Mutating a nanobody against a chemoreceptor zinc-binding domain-containing protein

Target, a chemoreceptor zinc-binding domain-containing protein from Pseudomonadota (possibly a single domain of it): MSGLSTSAMDKRPFKGKGGSEGMSQWVLEWQHRNARALERVVRDMEAVAQESKRMPGSQWYLYLHSRKDTGQRFLMWRSYGARKHVHVSWDRMKAMLERMDASAREHYEEVNLMAQLLNAKEKAARTALNLANALLEGSEE

Starting nanobody: QLQLVESGGGLVQAGGSMRLSCAASRNIPIFRMGWHRQAPGKQRELVAKIFLSMTTYADSVKGRFTISRDNTKNTVYLQMNSLKVEDTAVYYCAAFVNSETETYWGQGTQVTVSS

Computed backbone of the complex, before any changes:
Amino acid sequence: MSGLSTSAMDKRPFKGKGGSEGMSQWVLEWQHRNARALERVVRDMEAVAQESKRMPGSQWYLYLHSRKDTGQRFLMWRSYGARKHVHVSWDRMKAMLERMDASAREHYEEVNLMAQLLNAKEKAARTALNLANALLEGSEE
Amino acid sequence: QLQLVESGGGLVQAGGSMRLSCAASRNIPIFRMGWHRQAPGKQRELVAKIFLSMTTYADSVKGRFTISRDNTKNTVYLQMNSLKVEDTAVYYCAAFVNSETETYWGQGTQVTVSS
């Protein structure tokens, strides 16, 4: 195997001190790529959640949730309420959007598709990152 | 009442490069910015659009054109490399304002690619 020279990749942000023999540069590069991808997706999720509060009608917004057990981040719709804000499924929301004019309804549909894509990208990047971290932990034993 | 001011068009030889710029007249939240183009006798088509870090390109320009955005100035750029005669068109800046559900268009800038 004519792999890459490991000395050119020594600038490792996660491990301030690692033996040059401790792990493959390939796993570290993969980890870094997925960590950056996850950061970018989460930043986009935060931005979409913020922008959703400016949409026409102002009845619904995207909330960025975090699961305690996995750390997974995902966007979900909420409705403003007099007592509290509640989750609303896209199917129920879509039925209620029928009362809006076409351009506004189409915009909500576009934002929902963006949210679904961001949720998928977060899950993919997080899964890859978790797998990379597991490989790195195993090599550190 | 958002106005878009385009710049950077003109004449360029095939294989050359050109950078278009478009600035919004107000610093308001703009959801998505992008570029469309219209060649003589053809319908206006999407060239590229950008929302946050998510970009979309027409197949005909992938790998040659790069869209980027400076959110601090509400300015969008289109870097066009390896230009072809087929890229000759009027290029229009577009901005979609979320709260208004409205797309604003610039006046257009001519890009002419000569052999």

The site was mostly helical. It combined the target's acidic Asp44, Glu51 and Glu110 with His107 and the nonpolar Ala47, Val48, Val111 and Met114. The nanobody, numbered sequentially along its chain, approached with all three binding loops, CDR1, CDR2 and CDR3. Every structure and outcome here came from computation, and none was measured in an assay. Each trial mutated the parent sequence, meaning the best nanobody up to that point.

Trial 1 changed Arg32 to Tyr in CDR1, with Phe51 to Asp and Leu52 to Gly in CDR2, and was predicted to weaken binding greatly. Arg32 had formed a salt bridge with target Glu110, while the CDR2 pair had covered target Asp44, Ala47, Val48 and Met114. The variant could not be placed reliably, but losing a positive charge and nonpolar bulk while adding an acid plausibly suited this surface poorly.

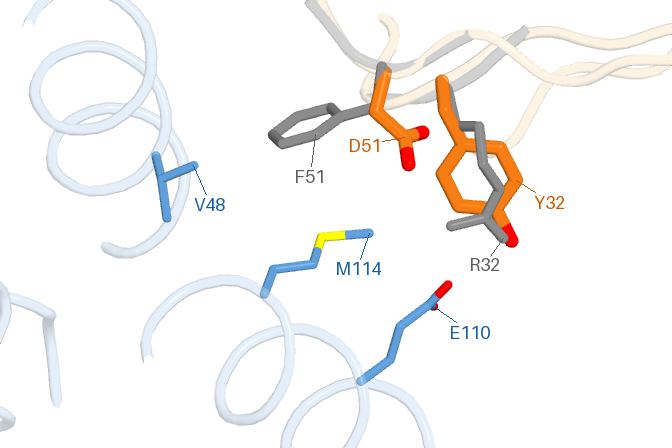
Arg32 to Tyr and Phe51 to Asp, overlaid on the parent's pose near target Val48, Glu110 and Met114, with old side chains gray, new ones orange and target residues blue. The close-ups each come from a single predicted structure, whose polar contacts are dashed; the text follows the consensus of the predictions, so the two can differ.

Trial 2 combined Arg32 to Tyr, Met54 to Val in CDR2 and Asn98 to His in CDR3, and predicted binding weakened. Met54 had only grazed target Leu118, whereas Asn98 had hydrogen-bonded to target His107 and the Glu51 backbone. Disturbing those bonds or the Arg32 salt bridge may have mattered, although no dependable structure emerged.

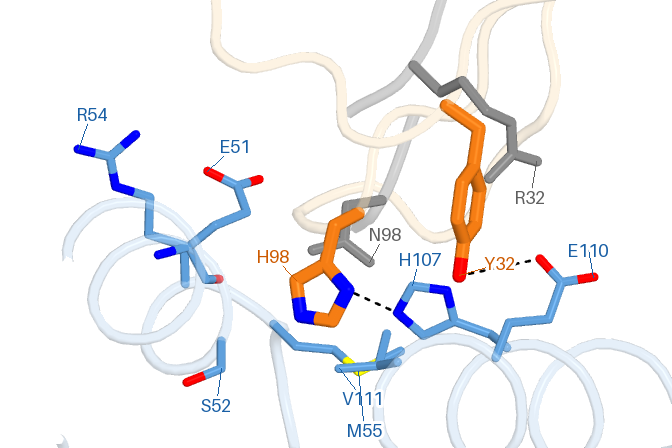
Asn98 to His and Arg32 to Tyr, with target Glu51, His107 and Glu110.

In trial 3, Phe51 to Tyr alone was predicted to strengthen binding. The phenylalanine had rested against target Val48 and Met114. Tyrosine kept the Met114 contact, packed against target Glu51 and Glu110, and hydrogen-bonded to Glu51. Nearby, binder Arg32 gained a salt bridge to Glu51 and a hydrogen bond to target His107. A ring tipped with a hydroxyl apparently suited this boundary between nonpolar and acidic surface. The variant became the parent sequence.

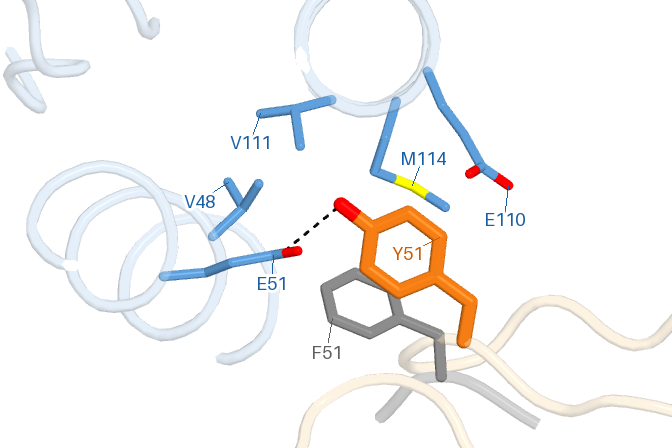
Phe51 to Tyr, with target Val48, Glu51, Glu110 and Met114.

Trial 4 paired Tyr51 to Arg with Asn98 to Thr, which sharply weakened predicted binding. Both original residues had hydrogen-bonded to target Glu51, and their replacements could not be positioned with confidence. Arginine might seem a natural partner for an acidic patch, but it lacks the aromatic ring, and branched threonine may also have fitted poorly.

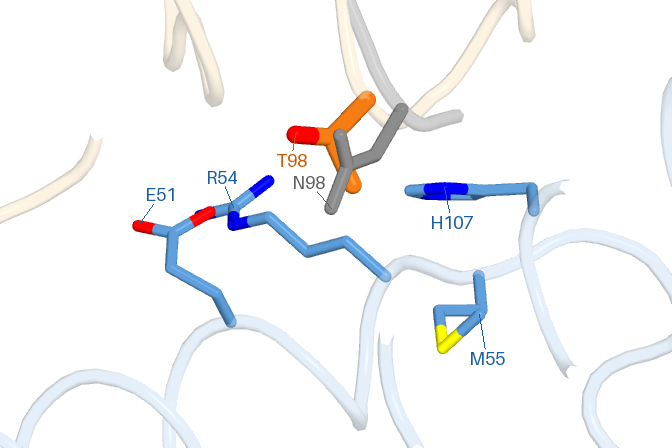
Asn98 to Thr, with target Glu51, Arg54, Met55 and His107.

Arg32 to Lys and Asn98 to Ser, in trial 5, were predicted to strengthen binding greatly. Lysine kept only the salt bridge to target Glu110 from arginine's wider network, while serine preserved the hydrogen bonds to target Glu51 and His107. New hydrogen bonds joined the binder's Ser53 backbone to target Asp44, and binder Thr101 to target Ser103. The smaller side chains may have let the loops settle more closely, though neither mutation was tested alone. Both were carried forward.

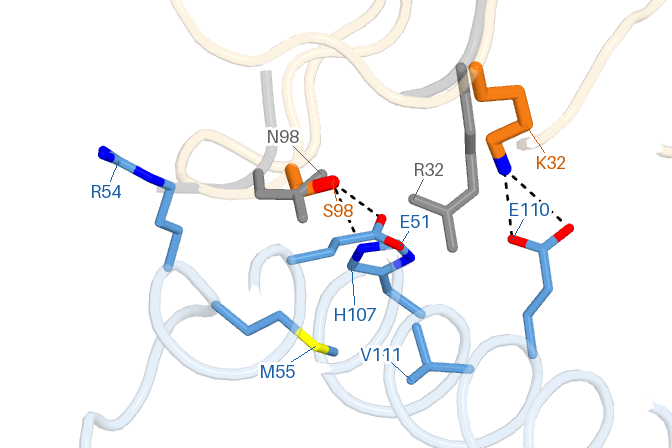
Asn98 to Ser and Arg32 to Lys, with target Glu51, His107 and Glu110.

Trial 6 changed only Ser53 to Arg in CDR2 and was predicted to weaken binding. Serine had hydrogen-bonded to target Asp44 through both side chain and backbone. Arginine instead made a salt bridge with Asp44 and a hydrogen bond to the target's Arg40 backbone, but lay close to target Arg43. That repulsion and the loss of serine's bonds probably outweighed the gains.

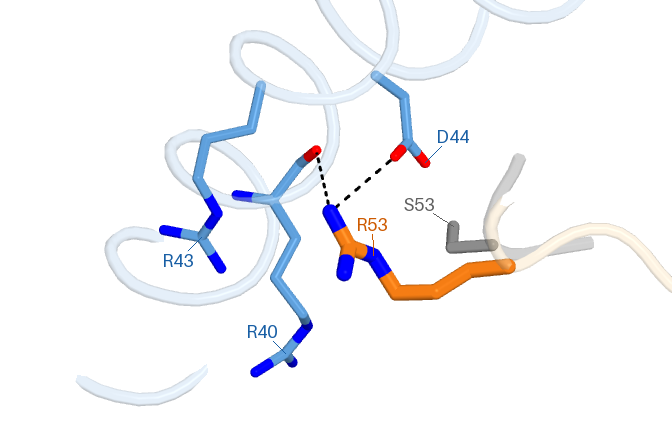
Ser53 to Arg, with target Arg40, Arg43 and Asp44.

Trial 7 made Phe31 to Asn in CDR1, with Lys49 to Arg and Ser53 to Arg in CDR2, and predicted binding fell steeply. Asn31 exchanged the ring's packing on target Ala47, Gln50 and Glu51 for a hydrogen bond to Glu51. Arg49 formed a salt bridge with target Glu110, where lysine had lacked a steady partner. However, Arg53 again approached target Arg43, and binder Tyr51 and Leu52 lost some packing, suggesting a less well seated CDR2.

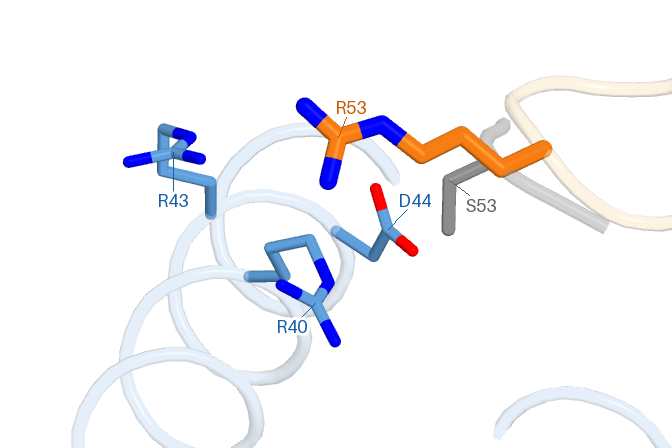
Ser53 to Arg in the trial 7 variant, beside target Arg40, Arg43 and Asp44.

With Ser53 to Gly and Ser98 to Tyr, trial 8 was predicted to weaken binding severely. The mutations removed the serine hydroxyls that had bonded to target Asp44, Glu51 and His107. Tyrosine may also have been too bulky for position 98, but the modelled complex was too uncertain to show this.

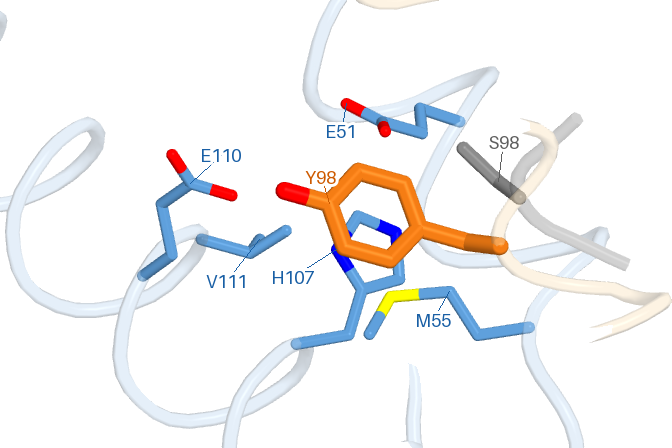
Ser98 to Tyr, overlaid on the parent's pose near target Glu51, Met55 and His107.

Trial 9, Phe31 to Asn with Ser53 to Ala, gave much weaker predicted binding. Asn31 only brushed target Glu51 and His107, and Ala53 touched target Asp44 without hydrogen-bonding to it. Binder Tyr51 also lost its hydrogen bond to Glu51. A new salt bridge from binder Lys49 to target Glu110 apparently could not make up for these losses.

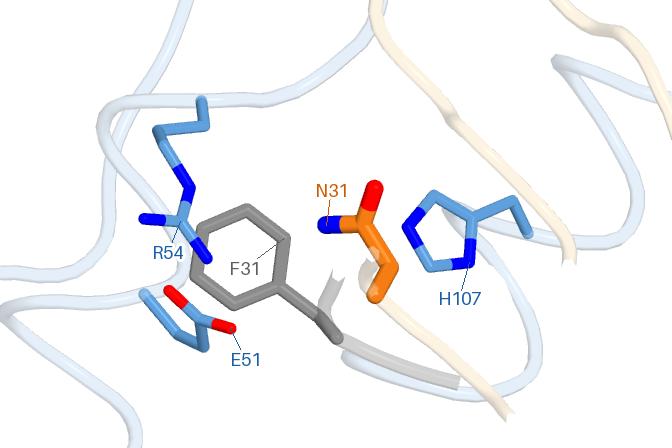
Phe31 to Asn, with the parent overlaid on the new pose near target Glu51, Arg54 and His107.

Trial 10 brought together Ser53 to Ala, Ser98 to Tyr and Ser99 to Asn, and binding was predicted to weaken greatly. Ser99, in CDR3, had made only glancing contact with target Arg54 and Pro56. Replacing the hydrogen-bonding serines at 53 and 98 therefore seemed the likelier cause, though the variant had no trustworthy placement.

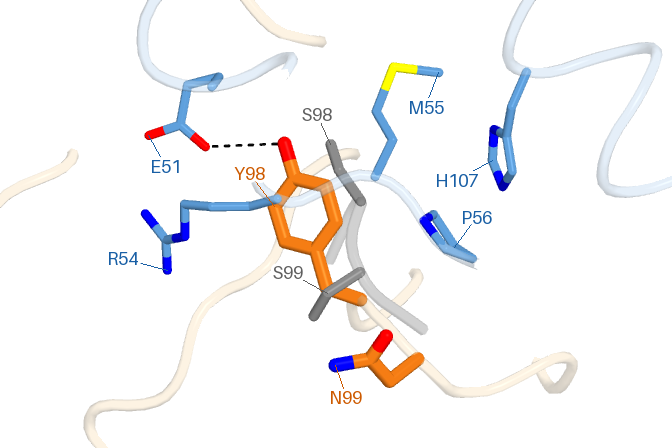
Ser98 to Tyr and Ser99 to Asn, with target Glu51, Arg54, Pro56 and His107.

In trial 11, Leu52 to Lys and Ser98 to Gly caused a large drop in predicted binding. Leucine had lain against target Asp44, Ala47, Val48 and Met114, a largely nonpolar patch where burying a charge would probably be costly. Glycine had no side chain to offer target Glu51 or His107. The new contacts could not be modelled reliably.

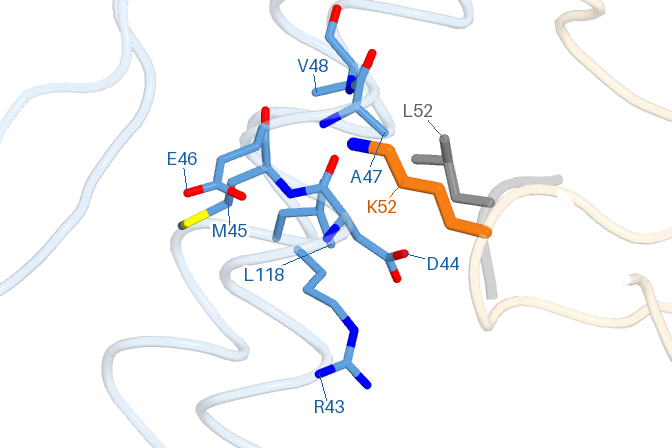
Leu52 to Lys, overlaid on the parent's pose near target Asp44, Ala47 and Val48.

Trial 12 changed Phe31 to Trp and, in CDR3, Thr101 to Gln, and was predicted to weaken binding substantially. The larger ring stayed on target Glu51 but moved from Ala47 and Gln50 to Val48 and Val111, while binder Tyr51 lost its hold on target Glu51 and Glu110. Glutamine merely skimmed target Pro56, Ser103, Ala104 and His107, where threonine had packed and bonded to Ser103. Either disturbance could have contributed.

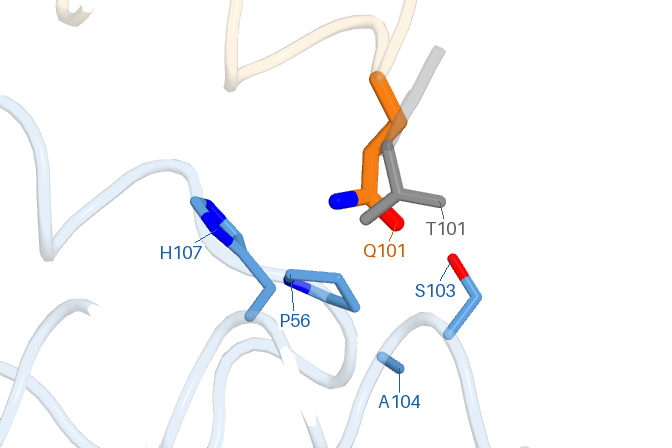
Thr101 to Gln, with target Pro56, Ser103, Ala104 and His107.

Tyr51 to Leu, Phe96 to Thr and Thr101 to Ser made up trial 13, which left predicted binding far weaker. All three side chains shrank, removing tyrosine's hydroxyl from target Glu51, a CDR3 ring from target His107 and a methyl group at position 101. Lost bonding and packing were plausible causes, although the variant's position remained unresolved.

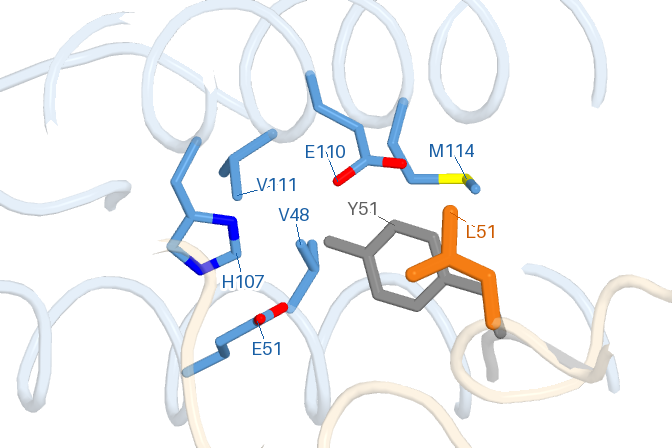
Tyr51 to Leu, overlaid on the parent's pose near target Glu51, Glu110 and Met114.

Trial 14 combined Phe31 to Asn, Lys49 to Arg and Thr101 to Met, and was predicted to strengthen binding. As in trial 7, Asn31 hydrogen-bonded to target Glu51 and Arg49 paired with target Glu110. Methionine gave up threonine's bond to target Ser103 but extended its packing to target Met55 and Tyr108, a seemingly good setting for a flexible nonpolar chain. Target His107 gained a hydrogen bond with binder Lys32 and lost the one with Ser98. Trial 7 had differed only in carrying Arg53 and Thr101, so the shared mutations fared differently in different company. This variant became the parent sequence.

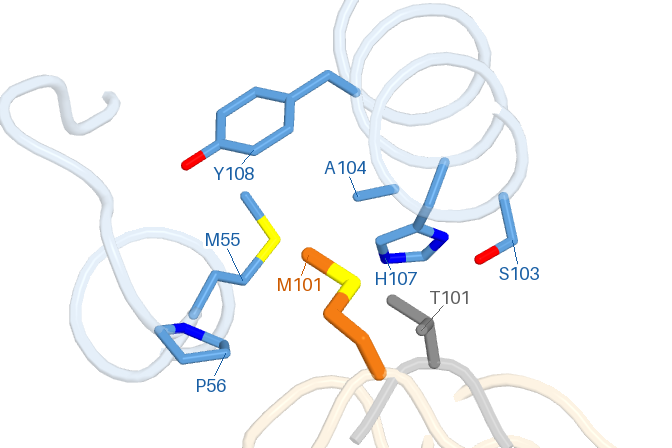
Thr101 to Met, with target Met55, Pro56, Ala104, His107 and Tyr108.

In trial 15, Phe96 to Leu alone was predicted to weaken binding greatly. Phenylalanine had packed against target His107, which leucine scarcely reached, and binder Met101 lost its contact with target Tyr108. Because leucine is also hydrophobic, the result suggested that the ring's size and flat shape mattered.

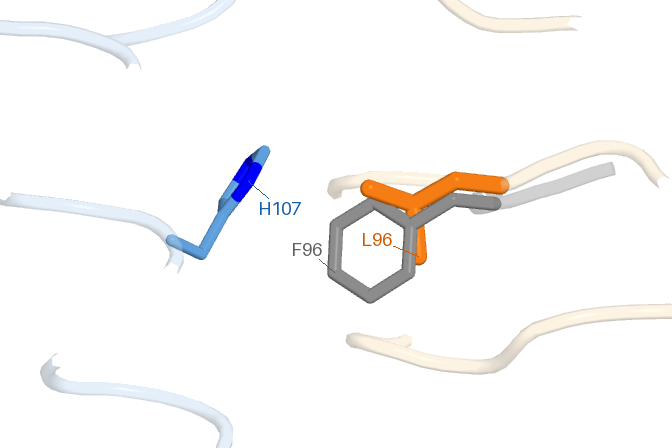
Phe96 to Leu, with target His107.

The best design overall came from trial 14 and was predicted to bind far more strongly than the starting nanobody. It carried Phe31 to Asn, Arg32 to Lys, Lys49 to Arg, Phe51 to Tyr, Asn98 to Ser and Thr101 to Met.

Final nanobody: QLQLVESGGGLVQAGGSMRLSCAASRNIPINKMGWHRQAPGKQRELVARIYLSMTTYADSVKGRFTISRDNTKNTVYLQMNSLKVEDTAVYYCAAFVSSEMETYWGQGTQVTVSS

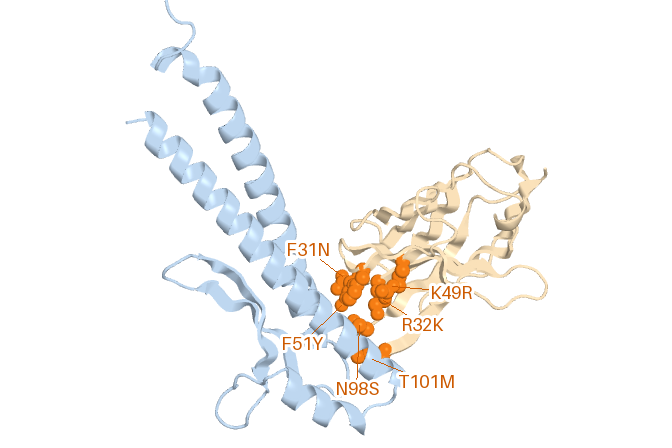
The final complex, with the target pale blue, the nanobody pale orange and the side chains that differ from the start as orange spheres.

The predictions favored a binder that met the target's acids with well-placed donors and positive charges: Lys32 and Arg49 for target Glu110, Asn31, Tyr51 and a small Ser98 for target Glu51, and Ser53 for target Asp44. Around these, they favored nonpolar packing, with binder Leu52 and Met54 on target Met114, an aromatic Phe96 on target His107, and Met101 reaching target Met55 and Tyr108. Single mutations supported Tyr51, Ser53 and Phe96 most directly, while the other preferences rested on combined changes. The predictions argued against arginine at binder position 53, close to target Arg43, and against trading the ring at 96 for leucine. Less certainly, they disfavored losing the ring at 51, the positive charge at 32 or the nonpolar chain at 52, and placing a bulky residue at 98.